Side-chain preferences of a minibinder against a formylmethanofuran dehydrogenase subunit E-like protein

An arginine, set in a loop beside a cysteine, marks the site considered here on the formylmethanofuran dehydrogenase subunit E-like protein of Methanocorpusculaceae. The site also takes in a helix bearing histidine, leucine, glycine and lysines. All structures and effects described below come from computational prediction, not from measurement.

The target sequence is: MVDIPDFDSVAKAHGHICPGIALGYKMAVIAAEWAGSETHITVLSHTTRCPLDALRYTFDLKNHPERLVIENTNTGSYVLEKTDGSKLFIDELPDTKLTSSELHLLKGKEAANTATPEEKDRLTVIRQEMVRIMQETPNEKLFTVRAVDAKKV

The starting minibinder, of 93 residues, is: PGPGEVEFTKEELELLHILAMQIADPDGLDDEAEKIAAKYLNKFQKRGDNVVILKDTLDEFVAVMKELGRRQGEEDVFEEFLRLVRRVKRKNN

Co-folded model of the target and the binder:
Amino acid sequence: MVDIPDFDSVAKAHGHICPGIALGYKMAVIAAEWAGSETHITVLSHTTRCPLDALRYTFDLKNHPERLVIENTNTGSYVLEKTDGSKLFIDELPDTKLTSSELHLLKGKEAANTATPEEKDRLTVIRQEMVRIMQETPNEKLFTVRAVDAKKV
Amino acid sequence: PGPGEVEFTKEELELLHILAMQIADPDGLDDEAEKIAAKYLNKFQKRGDNVVILKDTLDEFVAVMKELGRRQGEEDVFEEFLRLVRRVKRKNN
């Protein structure tokens, strides 16, 4: 039985709140609702980025590493599979305008350890806004989702 | 700049930060590749109003960012990064 995850638990398991885990949480809710009473879900992920951690938490993949396969093409594309062969395809849509020159500049300064306290505060504000945008954006604008039932004999 | 150093203005360094992070984290969703870029971004040293980096370190940075650009599908942004580095090197010589 796969429980519908809560955001705070997903973010805690990830280690912090970020836009990637906020997006991943929304994906994980879709996936958990699809999984229903299934006890085993396998995940093929085409990315190693933050949204994957929401699936890791939801389907307990750290304790079942054989159920996670990574074929990293740096795309937000995921295939989940039930034991009967039913599949769920989730693809992140690229049309989110979350990046900016300001975000990238501030990330660079933080990476270089040259960000001022004011610049660190500004980066925090930008990241919080990105999280809020992810939380408020309808799933249809964030993902394409396609379910395929196992073929009946 | 000293022997084997390349000098960037603050404005040139800021553009370099933008381009490097655009390559490393193109979607803004945080990426482990940011740590790779960070290794080089913290090698710049203050020199008056400007900053300097060793030429050999900058060459390594370019090679690493070329590979990240390829992996991340950001080859066009890498070409902008490379043009900036070449412009700065030419200015220093």
């Amino acid at each position: 039985m796969v429980d519908i995850p809560d955001f705070d638990s997903v973010a805690k398991a990830h280690g912090h709140i970020c836009p990637g885990i906020a997006l991943g949480y929304k994906m994980a809710v879709i996936a958990a609702e699809w999984a229903g009473s299934e006890t085993h879900i396998t995940v093929l992920s085409h990315t190693t980025r933050c949204p994957l951690d929401a699936l890791r938490y939801t389907f307990d993949l750290k304790n079942h590493p054989e159920r996670l396969v990574i074929e990293n093409t740096n795309t937000g594309s995921y295939v989940l599979e039930k034991t009967d062969g039913s599949k769920l395809f989730i693809d992140e849509l690229p049309d989110t305008k979350l990046t900016s020159s300001e975000l990238h500049l501030l990330k660079g300064k933080e990476a270089a350890n040259t960000a001022t306290p004011e610049e660190k505060d500004r980066l925090t504000v930008i990241r919080q806004e990105m999280v809020r945008i992810m939380q408020e954006t309808p799933n249809e604008k964030l993902f394409t989702v396609r379910a395929v039932d196992a073929k009946k004999v | 700049p000293g022997p084997g150093e390349v000098e960037f203005t603050k404005e040139e360094l800021e553009l370099l930060h933008i381009l490097a992070m655009q390559i490393a984290d193109p979607d803004g969703l945080d990426d482990e590749a940011e740590k790779i870029a960070a290794k080089y971004l913290n090698k710049f040293q203050k020199r008056g109003d400007n900053v300097v980096i060793l030429k050999d370190t900058l060459d390594e940075f370019v090679a690493v960012m070329k590979e990240l650009g390829r992996r991340q599908g950001e080859e066009d942004v890498f070409e902008e990064f490379l043009r900036l580095v070449r412009r700065v090197k030419r200015k220093n010589n």

In the starting model, the binder's first helix lies along target residues Ser101 to Lys109. Acidic residues in the following loop and second helix pair with the target's Arg49, Lys107 and Arg127, and the third helix reaches target Asn74. Each trial makes one swap in the working design, the best design found up to that point.

The first trial swaps Met21 to Phe in the binder's first helix. Judged against the starting design, it confers improved predicted binding. Both side chains rest against target His104, Lys107 and Gly108, but the ring may better cover the space left open by the glycine. The binder's loop also gains backbone hydrogen bonds to target Thr99 and Cys50. Phe21 is carried forward.

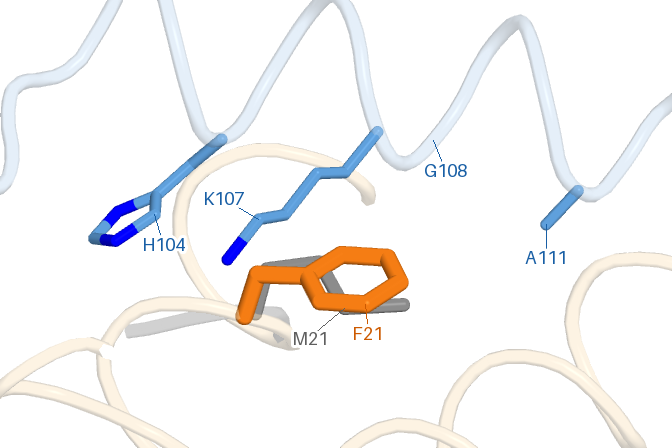
Met21 to Phe, with the old side chain gray, the new one orange, and target His104, Lys107, Gly108 and Ala111 blue. The close-ups each come from a single predicted structure, whose polar contacts are dashed; the description keeps to bonds found in a majority of the models.

With Asp31 to Met in place in the binder's second helix, the target is predicted to be engaged far worse than by the working design. In that design, the aspartate hydrogen-bonds to target His14 and His16 and touches Cys50. Methionine touches His16 and Cys50 but makes neither bond, suggesting that these histidines need a polar partner. Asp31 stays.

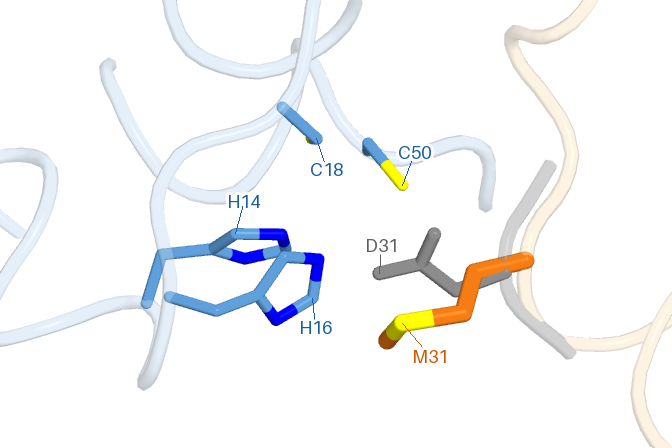
Asp31 to Met, with target His14, His16, Cys18 and Cys50.

The Gln22 to Asn variant, altered in the first helix, greatly underperforms the working design in modelled binding. Glutamine lies against target His104, and the shorter asparagine hydrogen-bonds to it. These contacts do not explain so large a loss, and Gln22 is retained.

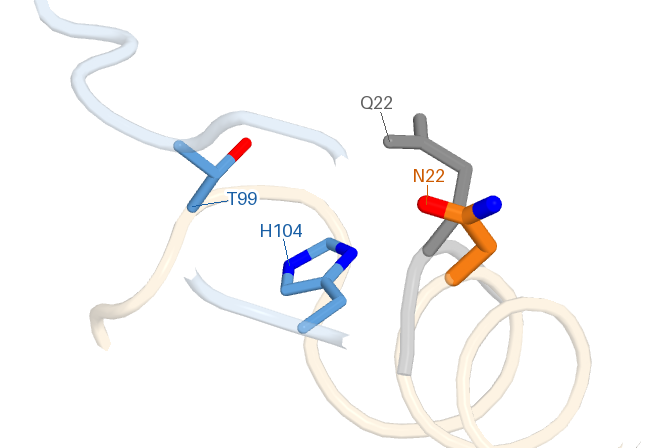
Gln22 to Asn, with target Thr99 and His104.

Applied to the working design's first helix, Ile18 to Ser disfavors predicted binding. Isoleucine packs against target Ser101 and Leu105, whereas serine bonds to the backbone of His104. Binder Glu14 loses target Leu105 and Lys109, while the helix gains contacts with target Ala112 and Thr114. These apparently fail to replace the nonpolar packing, and the swap is dropped.

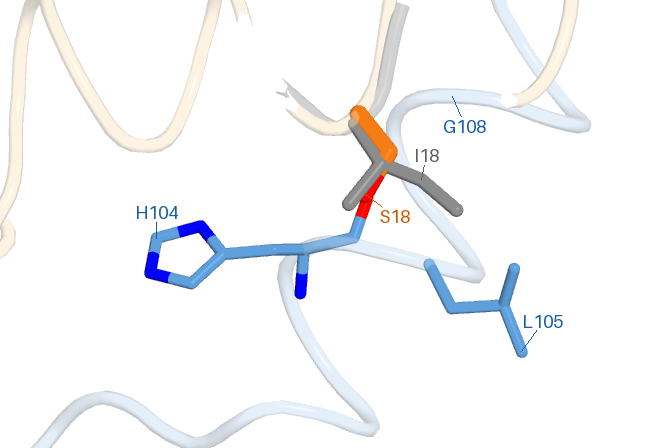
Ile18 to Ser, with the old binder laid onto the new pose beside target His104, Leu105 and Gly108.

For computed binding, Leu29 to Asp in the binder's loop is detrimental. The backbone hydrogen bond to target Cys50 survives, and the aspartate adds a salt bridge to target Arg49. It also brings a negative charge near target Glu92, which may outweigh that gain. Leu29 stays.

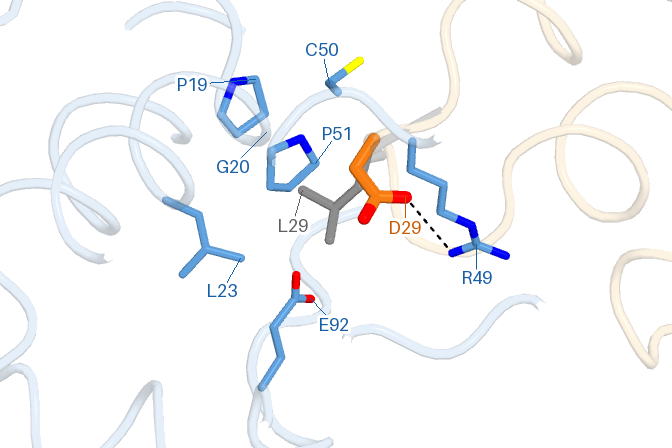
Leu29 to Asp, with target residues including Arg49, Cys50 and Glu92.

Judged against the working design, Asp30 to Ser in the same loop confers greatly diminished predicted binding. Either residue lies against target Arg49, but serine lacks the complementary charge. The cost may also be indirect, since binder Glu14, Asp31 and Arg71 lose bonds to target Lys109, His14 and Asn74, respectively. Asp30 is kept.

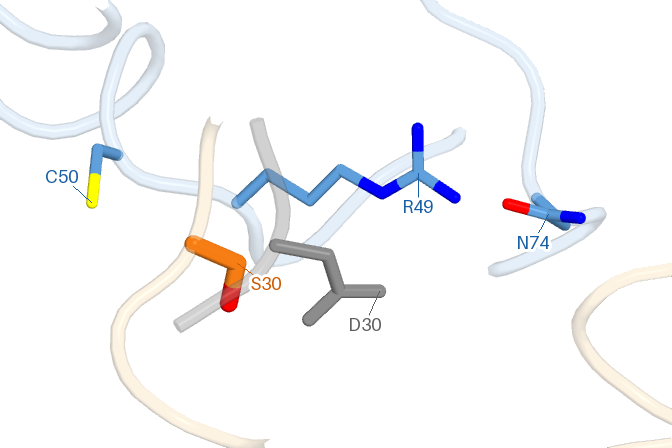
Asp30 to Ser, with target Arg49, Cys50 and Asn74.

With Asp27 to Trp in the binder's loop, modelled engagement is worse than for the working design. A salt bridge to target Arg49 gives way to packing against Arg49 and Lys97. Charge pairing seems to be worth more here than a broad aromatic surface, and Asp27 remains.

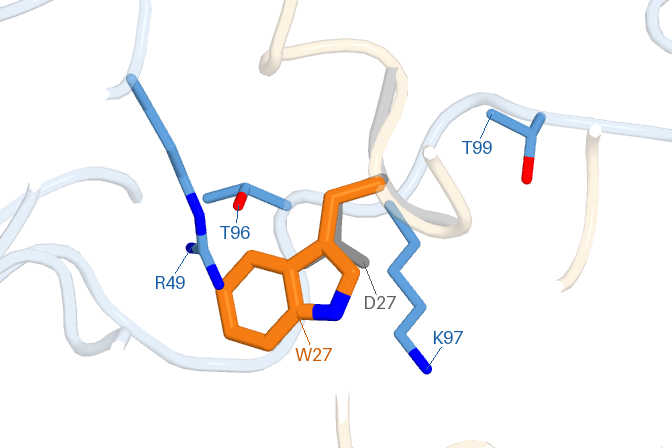
Asp27 to Trp, with target Arg49, Thr96, Lys97 and Thr99.

The Leu41 to Gln variant, altered in the second helix, underperforms the working design in predicted binding. Leucine only grazes target Gly108, Ala111 and Ala112. Glutamine settles against Ala111, but the binder shifts, and its first helix trades contacts with target Leu105 and Lys109 for others with Ala112 and Thr114. Leu41, which may help to position the helices, is retained.

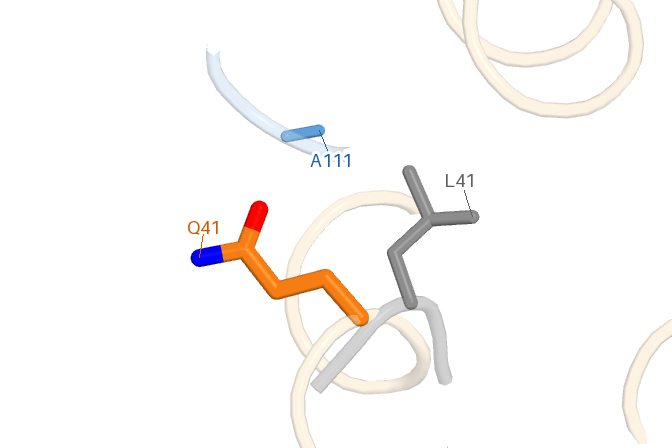
Leu41 to Gln, with the old binder laid onto the new pose beside target Ala111.

Applied to the working design's third helix, Arg71 to Tyr favors predicted binding. Tyrosine keeps the arginine's packing and backbone hydrogen bond with target Asn74, and adds hydrogen bonds to target Asn72 and Asn74. A rigid ring bearing a hydroxyl plausibly suits these neutral amides better than a flexible, charged chain does. Tyr71 joins Phe21 in the working design.

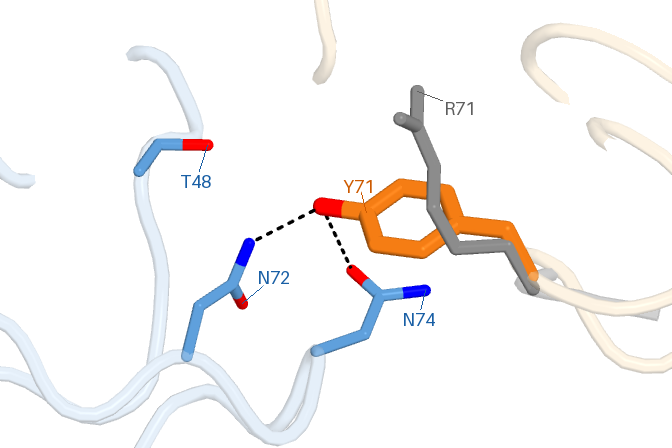
Arg71 to Tyr, with target Thr48, Asn72 and Asn74.

For modelled binding, Ile18 to Met in the binder's first helix is detrimental. Methionine keeps target Leu105 but exchanges Ser101 for His104, and the binder's second helix loses bonds to target Arg127 and Ala111. Both serine and methionine give up Ser101, suggesting that isoleucine's branched shape matters along with its nonpolar character. Ile18 stays.

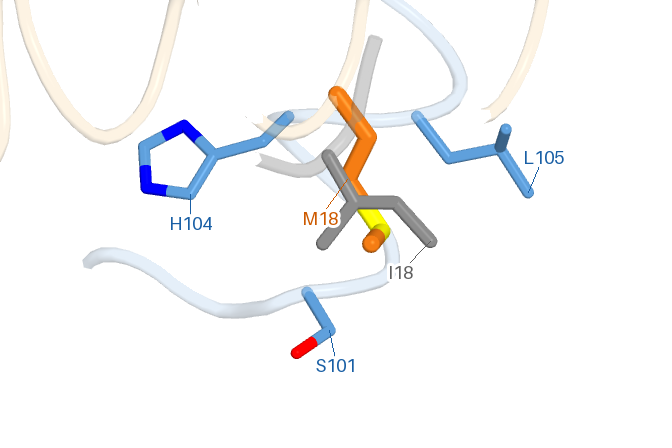
Ile18 to Met, with target Ser101, His104 and Leu105.

Judged against the working design, Leu29 to Arg in the loop confers diminished predicted binding. Arginine pairs with target Glu92, hydrogen-bonds to Thr96 and touches Pro19 and Gly20. However, the loop loses its backbone bonds to target Cys50 and Thr99, and binder Asp31 loses target His14. Since neither charge helps, an uncharged residue probably suits this position better. Leu29 is kept.

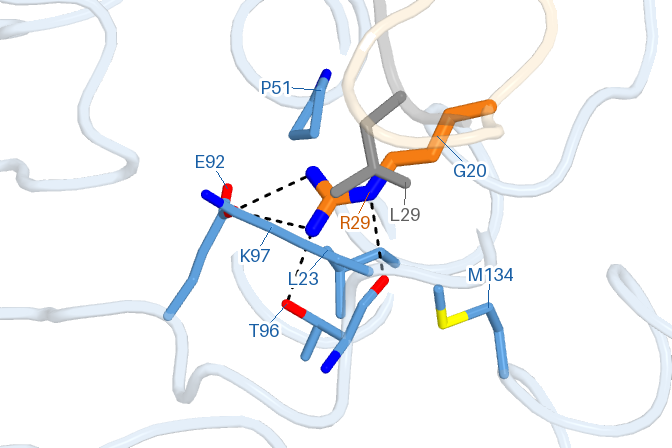
Leu29 to Arg, with target residues including Gly20, Glu92 and Thr96.

With His17 to Arg in the binder's first helix, the target is predicted to be engaged far worse than by the working design. Histidine touches target Leu105, Gly108 and Lys109. Arginine loses Leu105 and places a positive charge by Lys109, which may repel it. The binder's second helix also loses bonds to target Arg127 and Ala111. The swap is discarded.

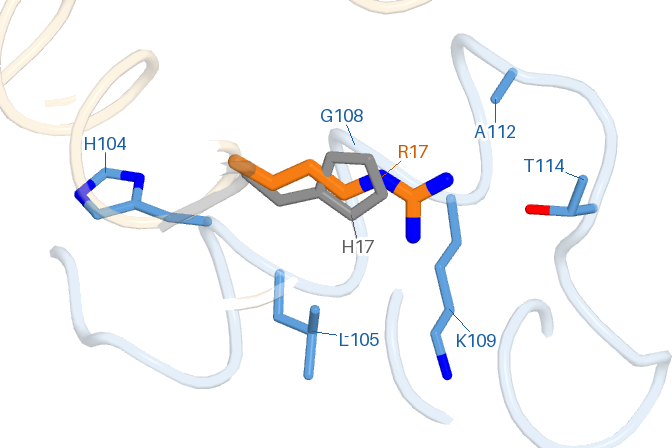
His17 to Arg, with target residues including Leu105, Gly108 and Lys109.

At the same position, the His17 to Met variant outperforms the working design in computed binding. Methionine touches the same three target residues as histidine, so the contacts alone do not explain the gain. A flexible, nonpolar chain may fit better against target Leu105 and the hydrocarbon stem of Lys109. Met17 is carried forward.

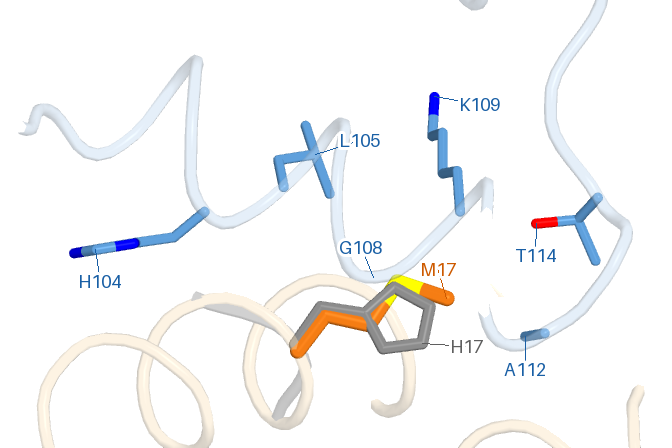
His17 to Met, with target residues including Leu105, Gly108 and Lys109.

Applied to the working design's third helix, Gln72 to Tyr strongly disfavors predicted binding. Glutamine hydrogen-bonds to target Asn74, whereas tyrosine only rests against Asn74 and Arg49. Binder Tyr71 also loses a hydrogen bond to that asparagine, so a second ring appears to disturb a small polar network. Gln72 remains.

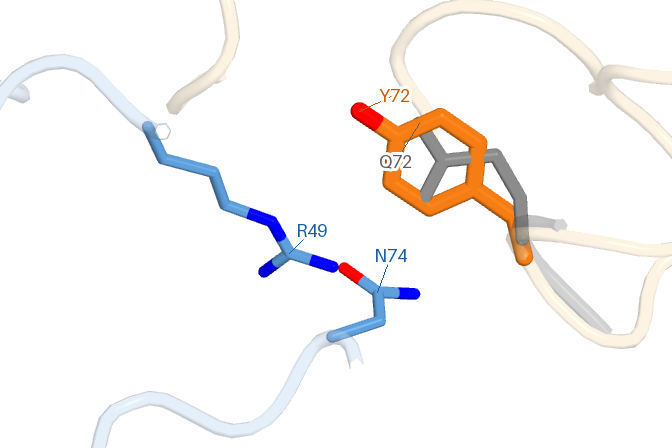
Gln72 to Tyr, with target Arg49 and Asn74.

For predicted binding, Phe21 to Ala in the binder's first helix is highly detrimental. Alanine keeps target Lys107 but no longer reaches His104 or Gly108, and binder Glu14 and Met17 both lose hold of target Lys109. Taken with the earlier gain over methionine, this suggests that a large, flat side chain anchors the helix. Phe21 stays.

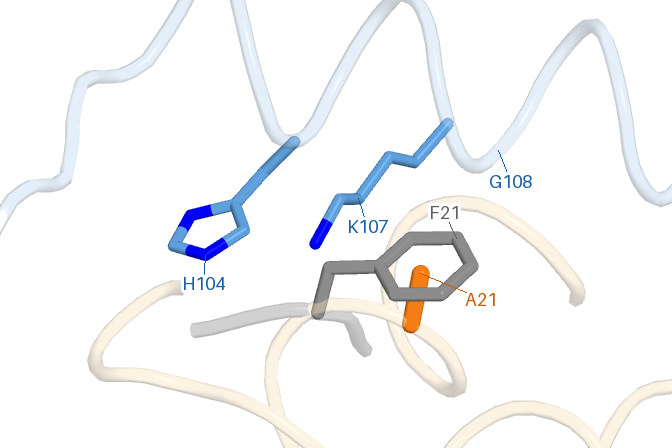
Phe21 to Ala, with target His104, Lys107 and Gly108.

The best design overall combines His17 to Met, Met21 to Phe and Arg71 to Tyr. Its predicted binding is far better than that of the starting design, and its interface is modelled with confidence.

Its sequence is: PGPGEVEFTKEELELLMILAFQIADPDGLDDEAEKIAAKYLNKFQKRGDNVVILKDTLDEFVAVMKELGRYQGEEDVFEEFLRLVRRVKRKNN

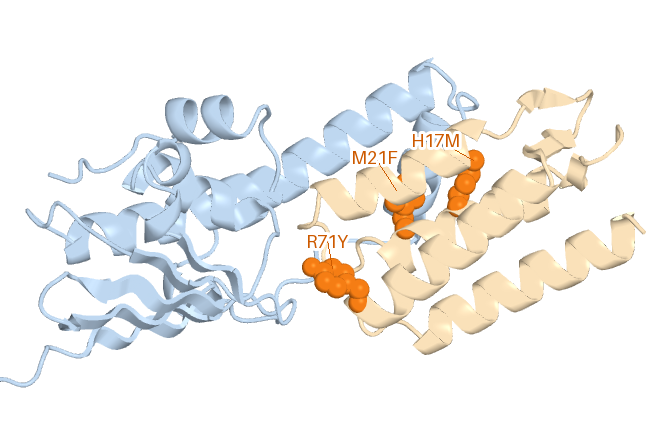
The final complex, with the target pale blue, the binder pale orange and the side chains that differ from the start as orange spheres.

Against the target helix spanning Ser101 to Lys109, the predictions favor a nonpolar binder face, with methionine at position 17, branched isoleucine at 18 and an aromatic ring at 21, supported by Gln22 and Leu41. Around target Arg49 and Cys50, they favor aspartates at binder positions 27 and 30, an uncharged leucine at 29, and an aspartate at 31 to bond with target His14 and His16. At target Asn72 and Asn74, they favor the hydrogen bonding of binder Tyr71 and Gln72.

The predictions argue against shrinking binder residues 18, 21 or 22, removing the charge at 27, 30 or 31, and introducing arginine at 17, methionine at 18, either charge at 29, glutamine at 41 or tyrosine at 72. An added salt bridge or hydrogen bond is not enough in itself. Each favored swap keeps its position's existing contacts and appears to improve their fit or build on them.